Nanobody design against an Actinomycetes mRNA interferase

The target is an mRNA interferase from Actinomycetes, possibly a single domain of it: MRRGEIHLADLGDPVGDEQALARPVLVLSAQPWLDSRPPVVAVVPITRTPGESPTHVEIEPGGSGLAATSYAKCEDLRAISPERLGRHFGIADDVVMTRIELITKRLLGLS

The starting nanobody, numbered sequentially along the chain rather than by an antibody scheme, is: QVQLQESGGGLVQAGGSLRLSCAASGNSFSGDQFGWYRQAPGKEREFVAAISFLFRTAYADSVKGRFTISRDNAKNTVYLQMNSLKPEDTAVYYCASDLGDYWGQGTQVTVSS

This is the structural model for those sequences.
Amino acid sequence: MRRGEIHLADLGDPVGDEQALARPVLVLSAQPWLDSRPPVVAVVPITRTPGESPTHVEIEPGGSGLAATSYAKCEDLRAISPERLGRHFGIADDVVMTRIELITKRLLGLS
Amino acid sequence: QVQLQESGGGLVQAGGSLRLSCAASGNSFSGDQFGWYRQAPGKEREFVAAISFLFRTAYADSVKGRFTISRDNAKNTVYLQMNSLKPEDTAVYYCASDLGDYWGQGTQVTVSS
Repeated sequence: MRRGEIHLADLGDPVGDEQALARPVLVLSAQPWLDSRPPVVAVVPITRTPGESPTHVEIEPGGSGLAATSYAKCEDLRAISPERLGRHFGIADDVVMTRIELITKRLLGLS
Repeated sequence: QVQLQESGGGLVQAGGSLRLSCAASGNSFSGDQFGWYRQAPGKEREFVAAISFLFRTAYADSVKGRFTISRDNAKNTVYLQMNSLKPEDTAVYYCASDLGDYWGQGTQVTVSS
């Protein structure tokens, strides 16, 4: 498992009008942590729904393996068991990762 | 990439039962989520049921208690067991994966009164 990989994840109970049990997530945990066979990994859920939030990061199709323009919701950062990770879609590019890192640092009050 | 083919549709009397199958081919069936959707003439396509790769399930309120979604990872197949069928269940039923990115061609279900 590599940092920046995009997987289908079973995140549990749907919220609101969601009918799907699983949705794409971006793996954000540091690579040394991922290499340690960790009990949980940090992920950022991805949505197809465009939002106006400054904490969303756009991800284009291509290397991401996503079928359409999608949005990483950095404010929805969570830790999940790796057992909840399913299909590997692809990997986010460095520009996307840099944006997510910057926003996540701000959201957590780190620098 | 997933290719989906539905089968098992047909004509059935109200109160009857029918089992739909969705054969999947492509990358990683066991890591994917699948769902059944339906579309009646002149209506929007609606959600029927979903099953995750962890075997968690969800159903539309209109089918709870009557329909059961299941999967067989050894056969790369998703099923929809439809019991206590009503004329309102008449529709083309579609299998879908990856949050609706991949769809089958559909199978017609007709429930006669």

Nothing here is measured: all structures and effects on binding are computational predictions.

Step 1 makes Asp32Glu + Leu54Asn + Leu99Ile in the nanobody. Asp32 in CDR1 rests against target Arg87, Leu54 in CDR2 against target Asp10 and Arg84, and Leu99 in CDR3 against target Arg23 and Pro24. Versus the parent sequence, here the starting design, the variant is predicted to bind worse. It cannot be placed reliably on the target, so the cause is unclear, and the parent stays.

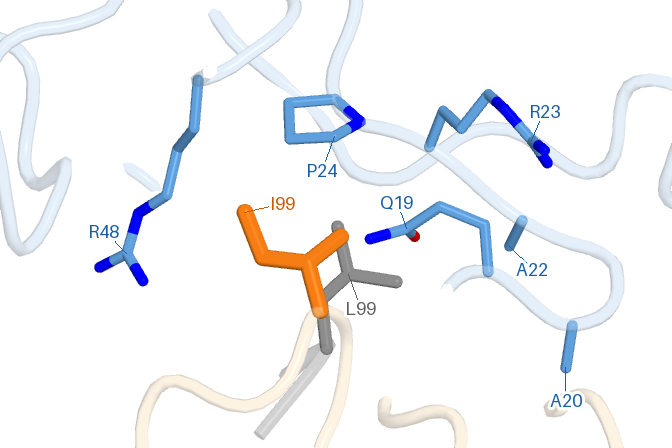
Leu99Ile near target Arg23, Pro24 and Arg48, with the old side chain in gray, the new one in orange and target residues in blue. Each close-up shows one of several predicted models, with close polar atoms joined by dashes; some don't hold up in repeat predictions, and the text doesn't count them.

Step 2 tries Ser52Val + Leu54His + Asp98Tyr. Ser52 hydrogen-bonds to target Asp10 and touches target Leu21, Leu54 meets target Asp10 and Arg84, and Asp98 forms a salt bridge with target Arg87. In the model, this set seems strongly unfavorable to binding and is dropped. No dependable complex emerges. Valine lacks serine's hydroxyl and tyrosine lacks aspartate's charge, but the effects cannot be separated.

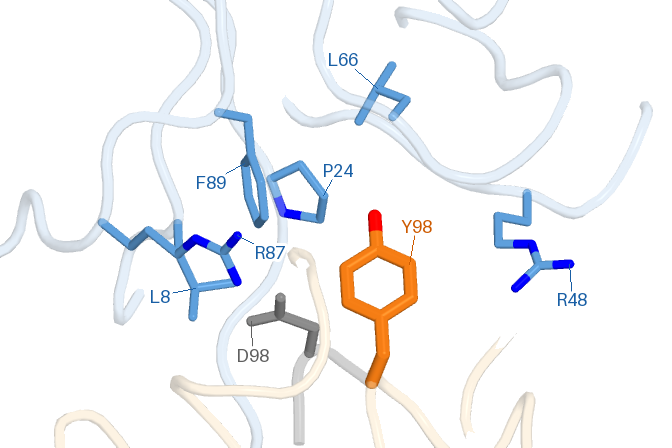
Asp98Tyr with target Leu8, Arg87 and Phe89.

Step 3 is Ala58Lys, at a CDR2 position whose methyl group touches target Leu21. Carrying this change, the modelled complex appears more stable than the parent's. Lysine keeps the Leu21 contact and also reaches target Glu18 and Gln19. Its length probably helps, and its positive charge may suit the acidic neighborhood, although no salt bridge is seen. This variant becomes the parent sequence.

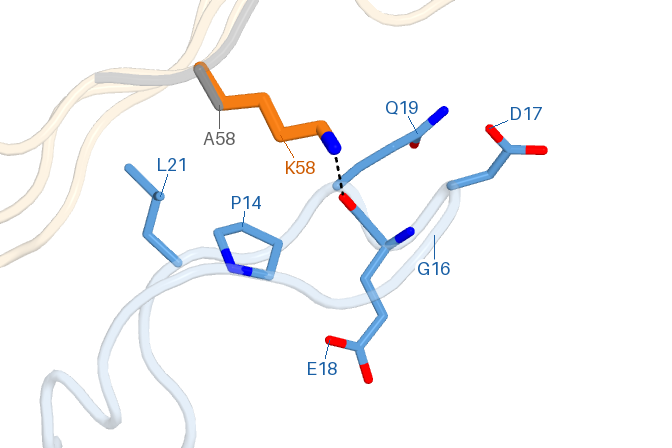
Ala58Lys with target Glu18, Gln19 and Leu21.

Step 4 is Ser28Thr, in CDR1, where the serine has no lasting contact with the target. The change appears inconsequential for predicted binding. Threonine makes no consistent contact either, so its extra methyl presumably has little to act on. The parent is unchanged.

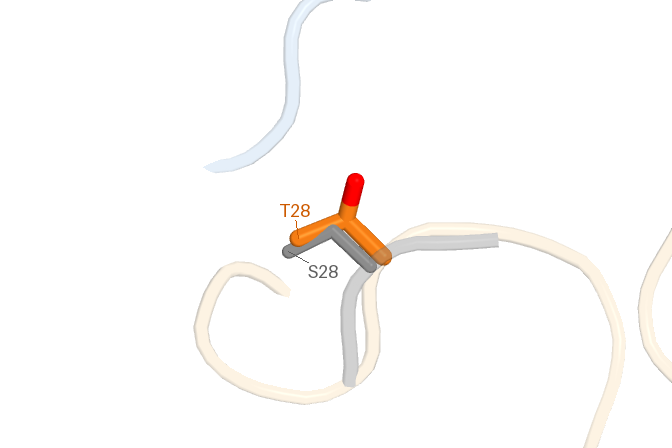
Ser28Thr, with no target residue near enough to draw.

Step 5 replaces three consecutive CDR1 residues: Gly31Glu + Asp32Trp + Gln33Phe. Gly31 makes a backbone-to-backbone hydrogen bond with target Arg87, which Asp32 also touches. Gln33 lies against target Leu21 and Ala22 and hydrogen-bonds to the latter's backbone. This variant is predicted to bind far less tightly than the parent and is discarded. Its placement is uncertain, but so much added bulk may crowd a loop that approaches the target closely.

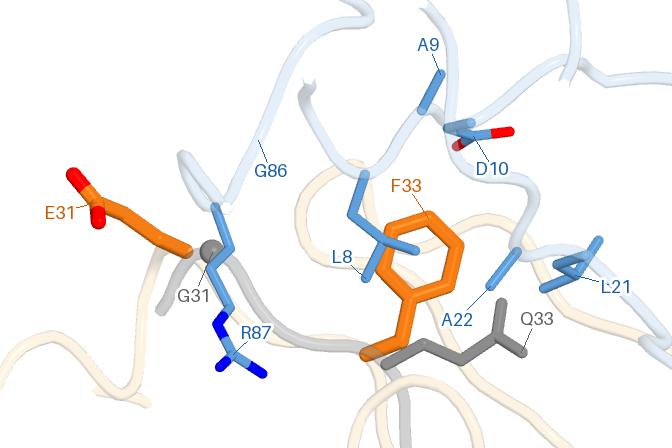
Gln33Phe and Gly31Glu with target Leu21, Ala22, Gly86 and Arg87.

Step 6 pairs Ile51Arg + Asp101Gly. Ile51 in CDR2 only grazes target Leu21, while Asp101 in CDR3 forms a salt bridge with target Arg48 and touches target Ala67. Versus the parent, the pair is expected to bind much worse and is not kept. The prediction settles on no clear binding mode. Losing the salt bridge could matter, as could putting a charge at a position that usually faces the nanobody's core.

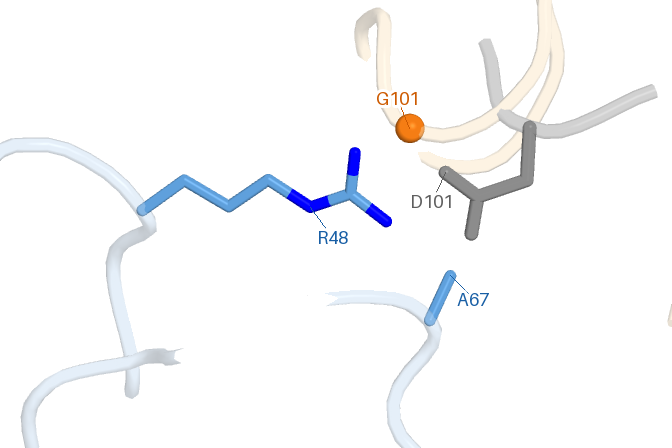
Asp101Gly with target Arg48 and Ala67.

Step 7 is Leu54Ile, where the leucine spans target Asp10 and Arg84. Placed in the parent sequence, it seems unfavorable to predicted binding. Isoleucine still touches Asp10 but no longer meets Arg84. The two side chains are equal in size and similarly hydrophobic, so shape is the likely cause: isoleucine branches closer to the backbone. Leu54 stays.

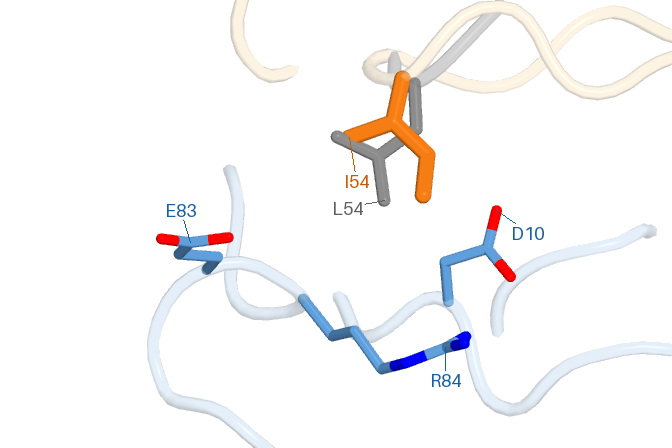
Leu54Ile with target Asp10, Glu83 and Arg84.

Step 8 combines Ser28Thr + Gln33Val + Asp98Gly. Ser28 has no regular partner, Gln33 contacts target Leu21 and Ala22 with a hydrogen bond to the Ala22 backbone, and Asp98 is salt-bridged to target Arg87. With these changes, the computed complex appears more stable than the parent's, and all three carry forward.

Thr28 stays clear of the target, Val33 meets target Leu8, and Gly98 only brushes target Arg87. The nanobody's Leu99 also gains target Leu8 while losing target Arg48; its Phe53 loses target Ala9, and its Asp32 no longer lies snugly against Arg87. Hydrophobic contact around Leu8 may outweigh the lost polar bonds. Ser28Thr was neutral alone, which points to the other two changes without distinguishing them.

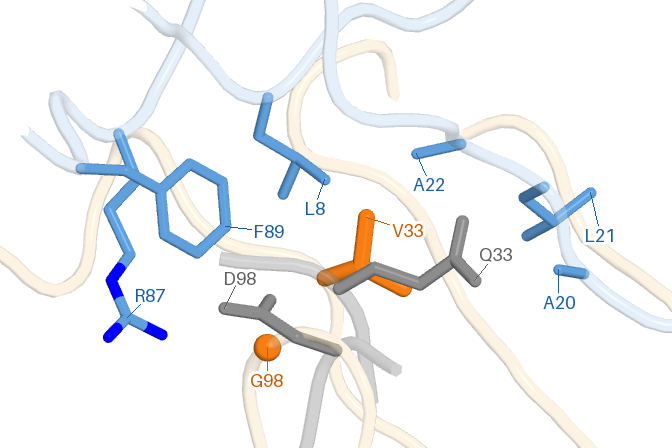
Gln33Val and Asp98Gly with target Leu8, Leu21, Ala22 and Arg87.

Step 9 makes Ala50Met + Thr57Tyr in CDR2. Ala50 sits against target Leu21, and Thr57 just reaches the same residue. The pair appears detrimental to modelled binding and is set aside. Met50 and Tyr57 merely repeat those contacts, while the nanobody's Ser52 loses its own with Leu21. The extra bulk seems to disturb a neighbor without finding new partners.

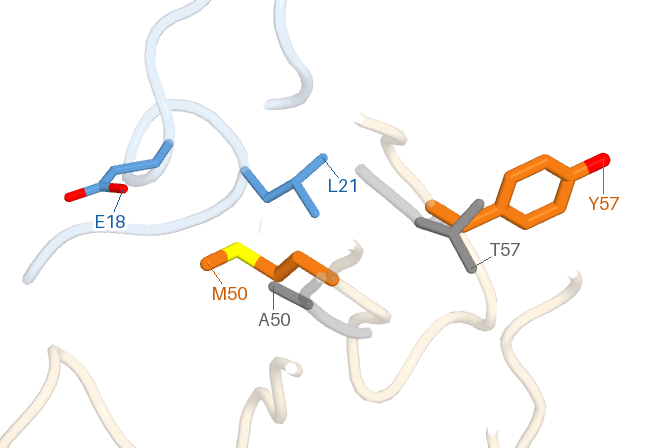
Ala50Met and Thr57Tyr with target Glu18 and Leu21.

Step 10 tests Gly31Tyr + Asp32Thr + Asp101Thr. In the current parent, all three old residues engage target Arg87: Gly31 through its backbone hydrogen bond, and both aspartates through salt bridges. The variant is computed to bind far less tightly, so the parent stands. No trustworthy arrangement is found. Removing two negative charges beside an arginine is a plausible cause, though the large ring at position 31 could also contribute.

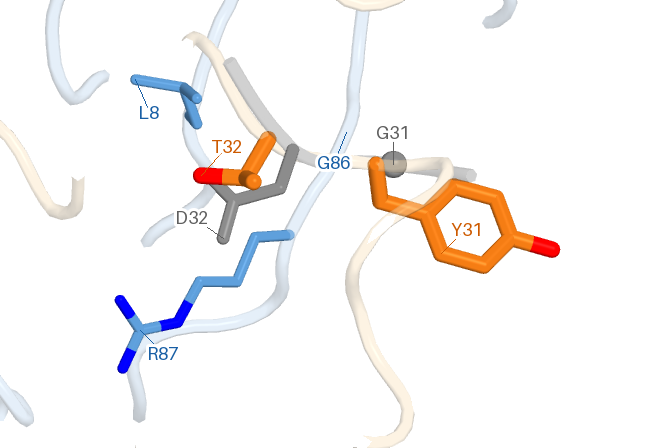
Gly31Tyr and Asp32Thr with target Leu8, Gly86 and Arg87.

Step 11 is Gly31Pro, at the glycine whose backbone bonds to that of target Arg87. Versus the parent, it is predicted to bind worse. Proline keeps the hydrogen bond and even adds a contact with target Gly86, so the contacts do not explain the result. The loop may need the backbone freedom that glycine allows, and Gly31 stays.

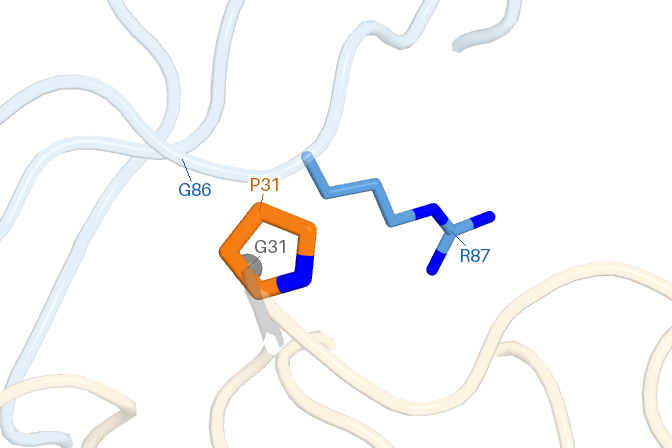
Gly31Pro with target Gly86 and Arg87.

Step 12 joins Ser52Asn + Gly100Arg. Ser52 hydrogen-bonds to target Asp10 and touches target Leu21, while Gly100 in CDR3 has no persistent contact. In the prediction, the pair seems favorable to binding, and both changes enter the parent sequence.

Asn52 keeps the serine's interactions and adds a hydrogen bond to the backbone of target Leu21. Arg100 reaches target Glu18 and Gln19, forming a salt bridge with Glu18. Elsewhere, the nanobody's Val33, Phe53 and Asp101 gain contacts with target Ala22, Ala9 and Ala67 respectively, while its Ala50 loses target Leu21. Both new side chains find complementary polar partners, so either or both could account for the gain.

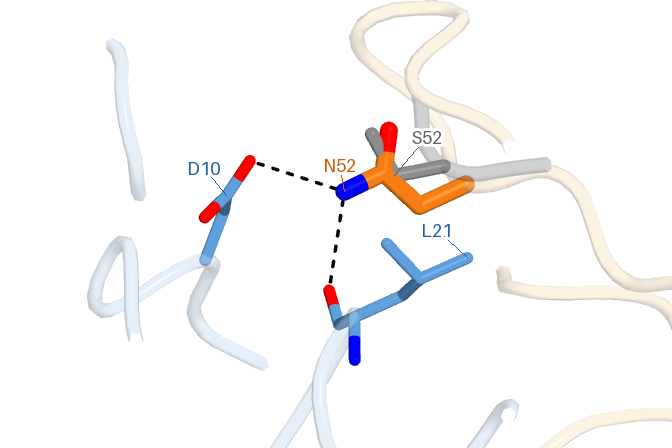
Ser52Asn with target Asp10 and Leu21.

Step 13 is Tyr102Glu, in CDR3, where the tyrosine makes only slight contact with target Arg87. Carrying it, the predicted complex appears more stable than the parent's. Glutamate forms a salt bridge with Arg87, and this charge pairing probably offers more than the ring's glancing touch. The change is carried forward.

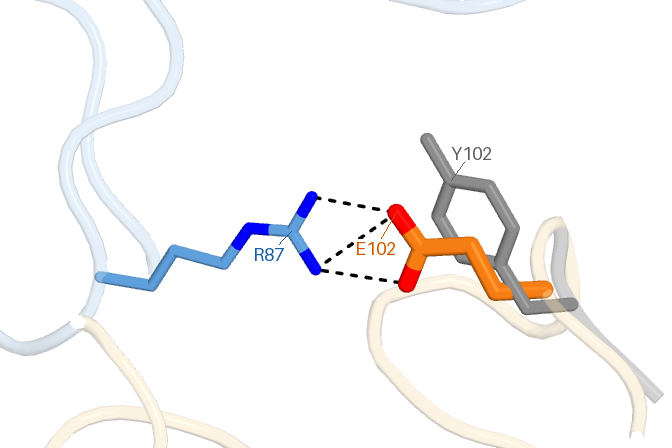
Tyr102Glu with target Arg87.

Step 14 makes Gly31His + Phe53Tyr + Leu54Asn. Gly31 bonds to the backbone of target Arg87. Phe53 in CDR2 nestles among target Leu8, Ala9, Arg84, Leu85 and Gly86, with Leu54 alongside on target Asp10 and Arg84. The set appears highly detrimental to computed binding and is dropped. Without a reliable structure, one can only suggest that more polar side chains suit the Phe53 and Leu54 sites poorly, or that histidine hinders the CDR1 loop.

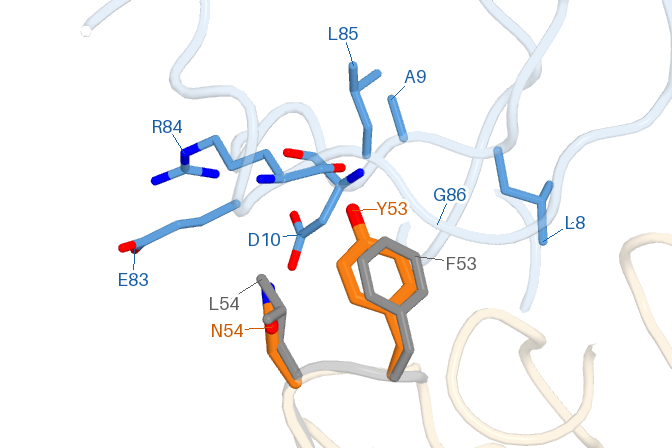
Phe53Tyr and Leu54Asn, overlaid on the parent's pose, with target Leu8, Asp10, Arg84 and Leu85.

Step 15 tries Ala50Ser + Phe53Leu + Leu99Phe. Ala50 now touches target Glu18, Phe53 contacts target Leu8, Ala9 and Arg84 through Gly86, and Leu99 lies among target Leu8, Pro24, Arg48 and Phe89. This variant is expected to bind much less tightly than the parent, which is retained. Its position on the target is unresolved. Leucine might underfill one hydrophobic site and phenylalanine overfill the other, but neither is tested alone.

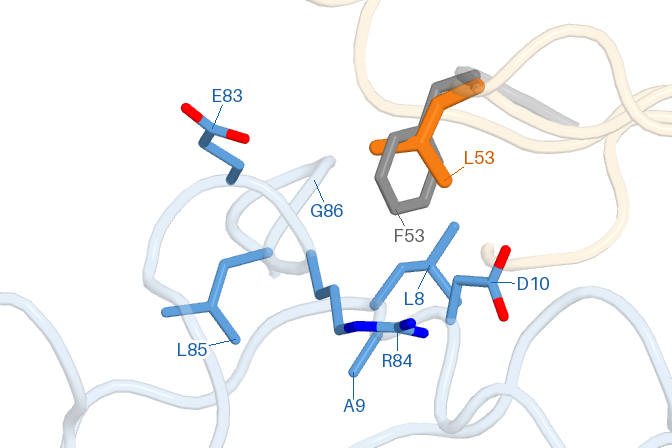
Phe53Leu, overlaid on the parent's pose, with target Leu8, Ala9, Arg84, Leu85 and Gly86.

Step 16 is Gly31Ser + Thr57Asn + Asp101Asn. Gly31 holds the backbone of target Arg87, Thr57 skims target Leu21, and Asp101 pairs with target Arg48 and touches target Ala67. Versus the parent, predicted binding is far worse, and none of the changes is kept. The model offers no firm complex. Asparagine retains aspartate's shape without its charge, so the lost salt bridge is one suspect, and the replaced glycine is another.

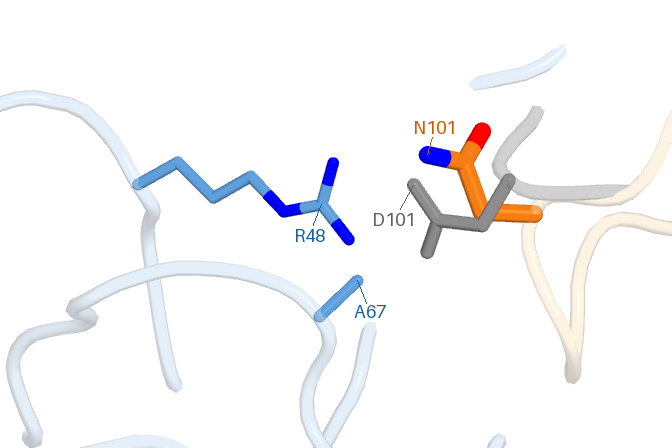
Asp101Asn, overlaid on the parent's pose, with target Arg48 and Ala67.

Step 17 is Arg56Phe. This CDR2 arginine lies against target Asp10 and forms a salt bridge with it, but also sits near the like charge of target Arg84. Placed in the parent, the change seems very unfavorable to modelled binding, and Arg56 stays. No convincing placement results. The pairing with Asp10 is probably worth more than any relief from repulsion by Arg84.

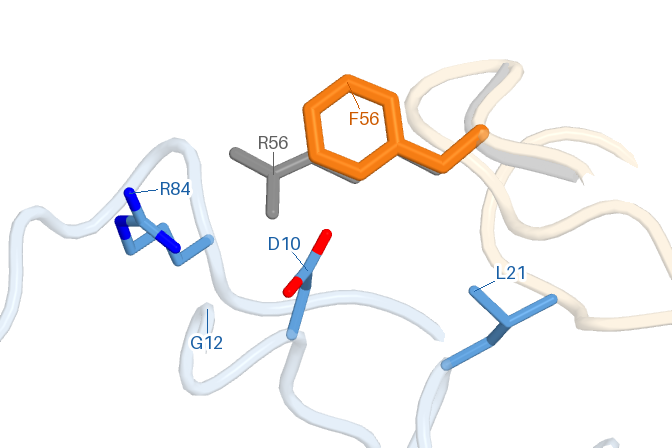
Arg56Phe, overlaid on the parent's pose, with target Asp10, Leu21 and Arg84.

Step 18 makes Ser97Met + Arg100Ala in CDR3. Ser97 lightly touches target Arg87, and Arg100 rests against target Glu18. With this pair, the modelled complex appears far less stable than the parent's, so neither is adopted. Met97 comes no more into play with Arg87, and Ala100 has no consistent partner. The nanobody's Leu99 also loses target Arg48 and Phe89, and its Asp101 loses target Ala67. This suggests that the loop shifts, which either change could cause.

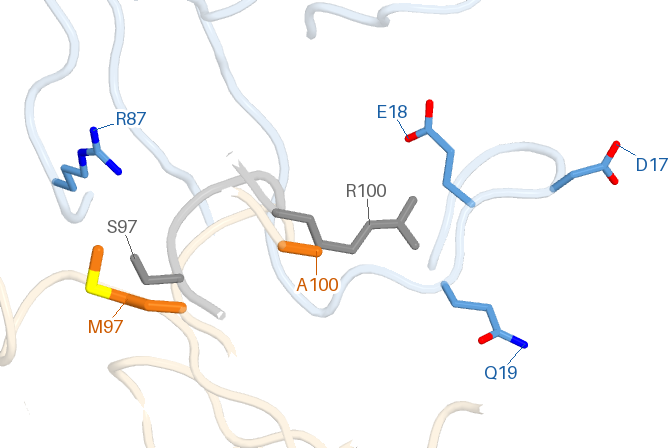
Arg100Ala and Ser97Met with target Glu18, Gln19 and Arg87.

Step 19 is Arg56Tyr, again replacing the arginine that pairs with target Asp10 near target Arg84. It appears strongly detrimental to predicted binding and is not kept. The complex cannot be modelled with confidence. Tyrosine can donate a hydrogen bond yet fares poorly, like phenylalanine, suggesting that this site needs arginine's charge or flexible reach.

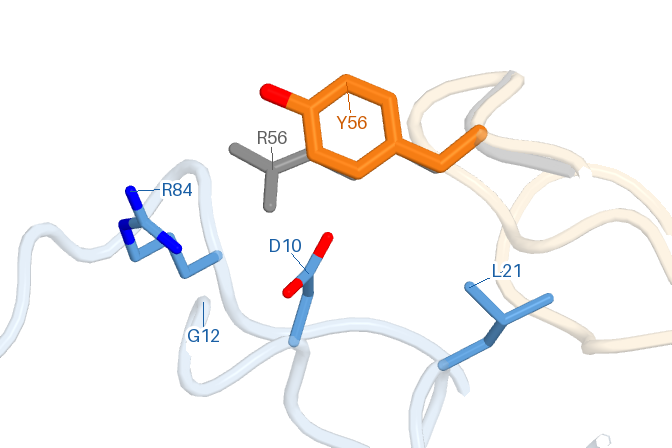
Arg56Tyr, overlaid on the parent's pose, with target Asp10, Leu21 and Arg84.

The best design overall comes from step 13 and carries Ser28Thr + Gln33Val + Ser52Asn + Ala58Lys + Asp98Gly + Gly100Arg + Tyr102Glu. It is predicted to bind far better than the start, with a confidently modelled interface. Its sequence is: QVQLQESGGGLVQAGGSLRLSCAASGNTFSGDVFGWYRQAPGKEREFVAAINFLFRTKYADSVKGRFTISRDNAKNTVYLQMNSLKPEDTAVYYCASGLRDEWGQGTQVTVSS

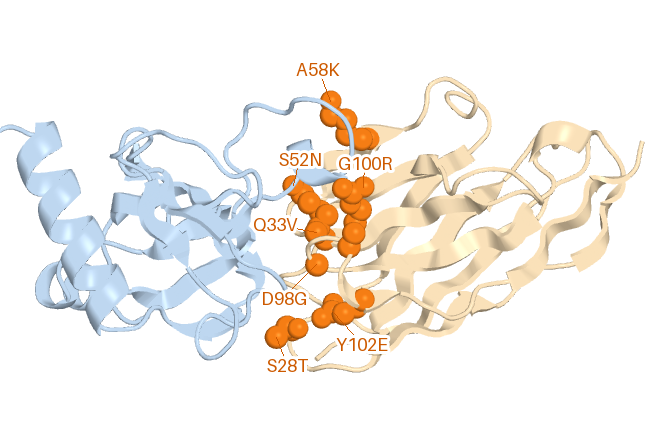
The whole final complex, with the target in pale blue, the nanobody in pale orange and side chains that differ from the start as orange spheres.

The predictions favor a nanobody that matches the target's charged patches. On the basic side, acidic residues at nanobody positions 32 and 102 pair with target Arg87, and Asp101 pairs with target Arg48. On the acidic side, the nanobody's Arg56 and Asn52 hold target Asp10, and its Arg100, Ala50 and framework Tyr37 meet target Glu18. Its long Lys58 covers target Leu21.

Hydrophobic contact centers on target Leu8, shared by the nanobody's Val33, Phe53 and Leu99, with Leu54 reaching target Arg84 nearby. The models favor keeping these shapes, along with glycine at position 31, whose backbone bonds to target Arg87.

Single changes argue against aromatic rings at nanobody position 56, isoleucine at 54 and proline at 31. Combined changes caution, less conclusively, against neutralizing Asp101, shortening Arg100, replacing Phe53 or Leu99, and adding bulk at 50 and 57. Not every polar contact needs preserving, since the favored design gives up those of Gln33 and Asp98.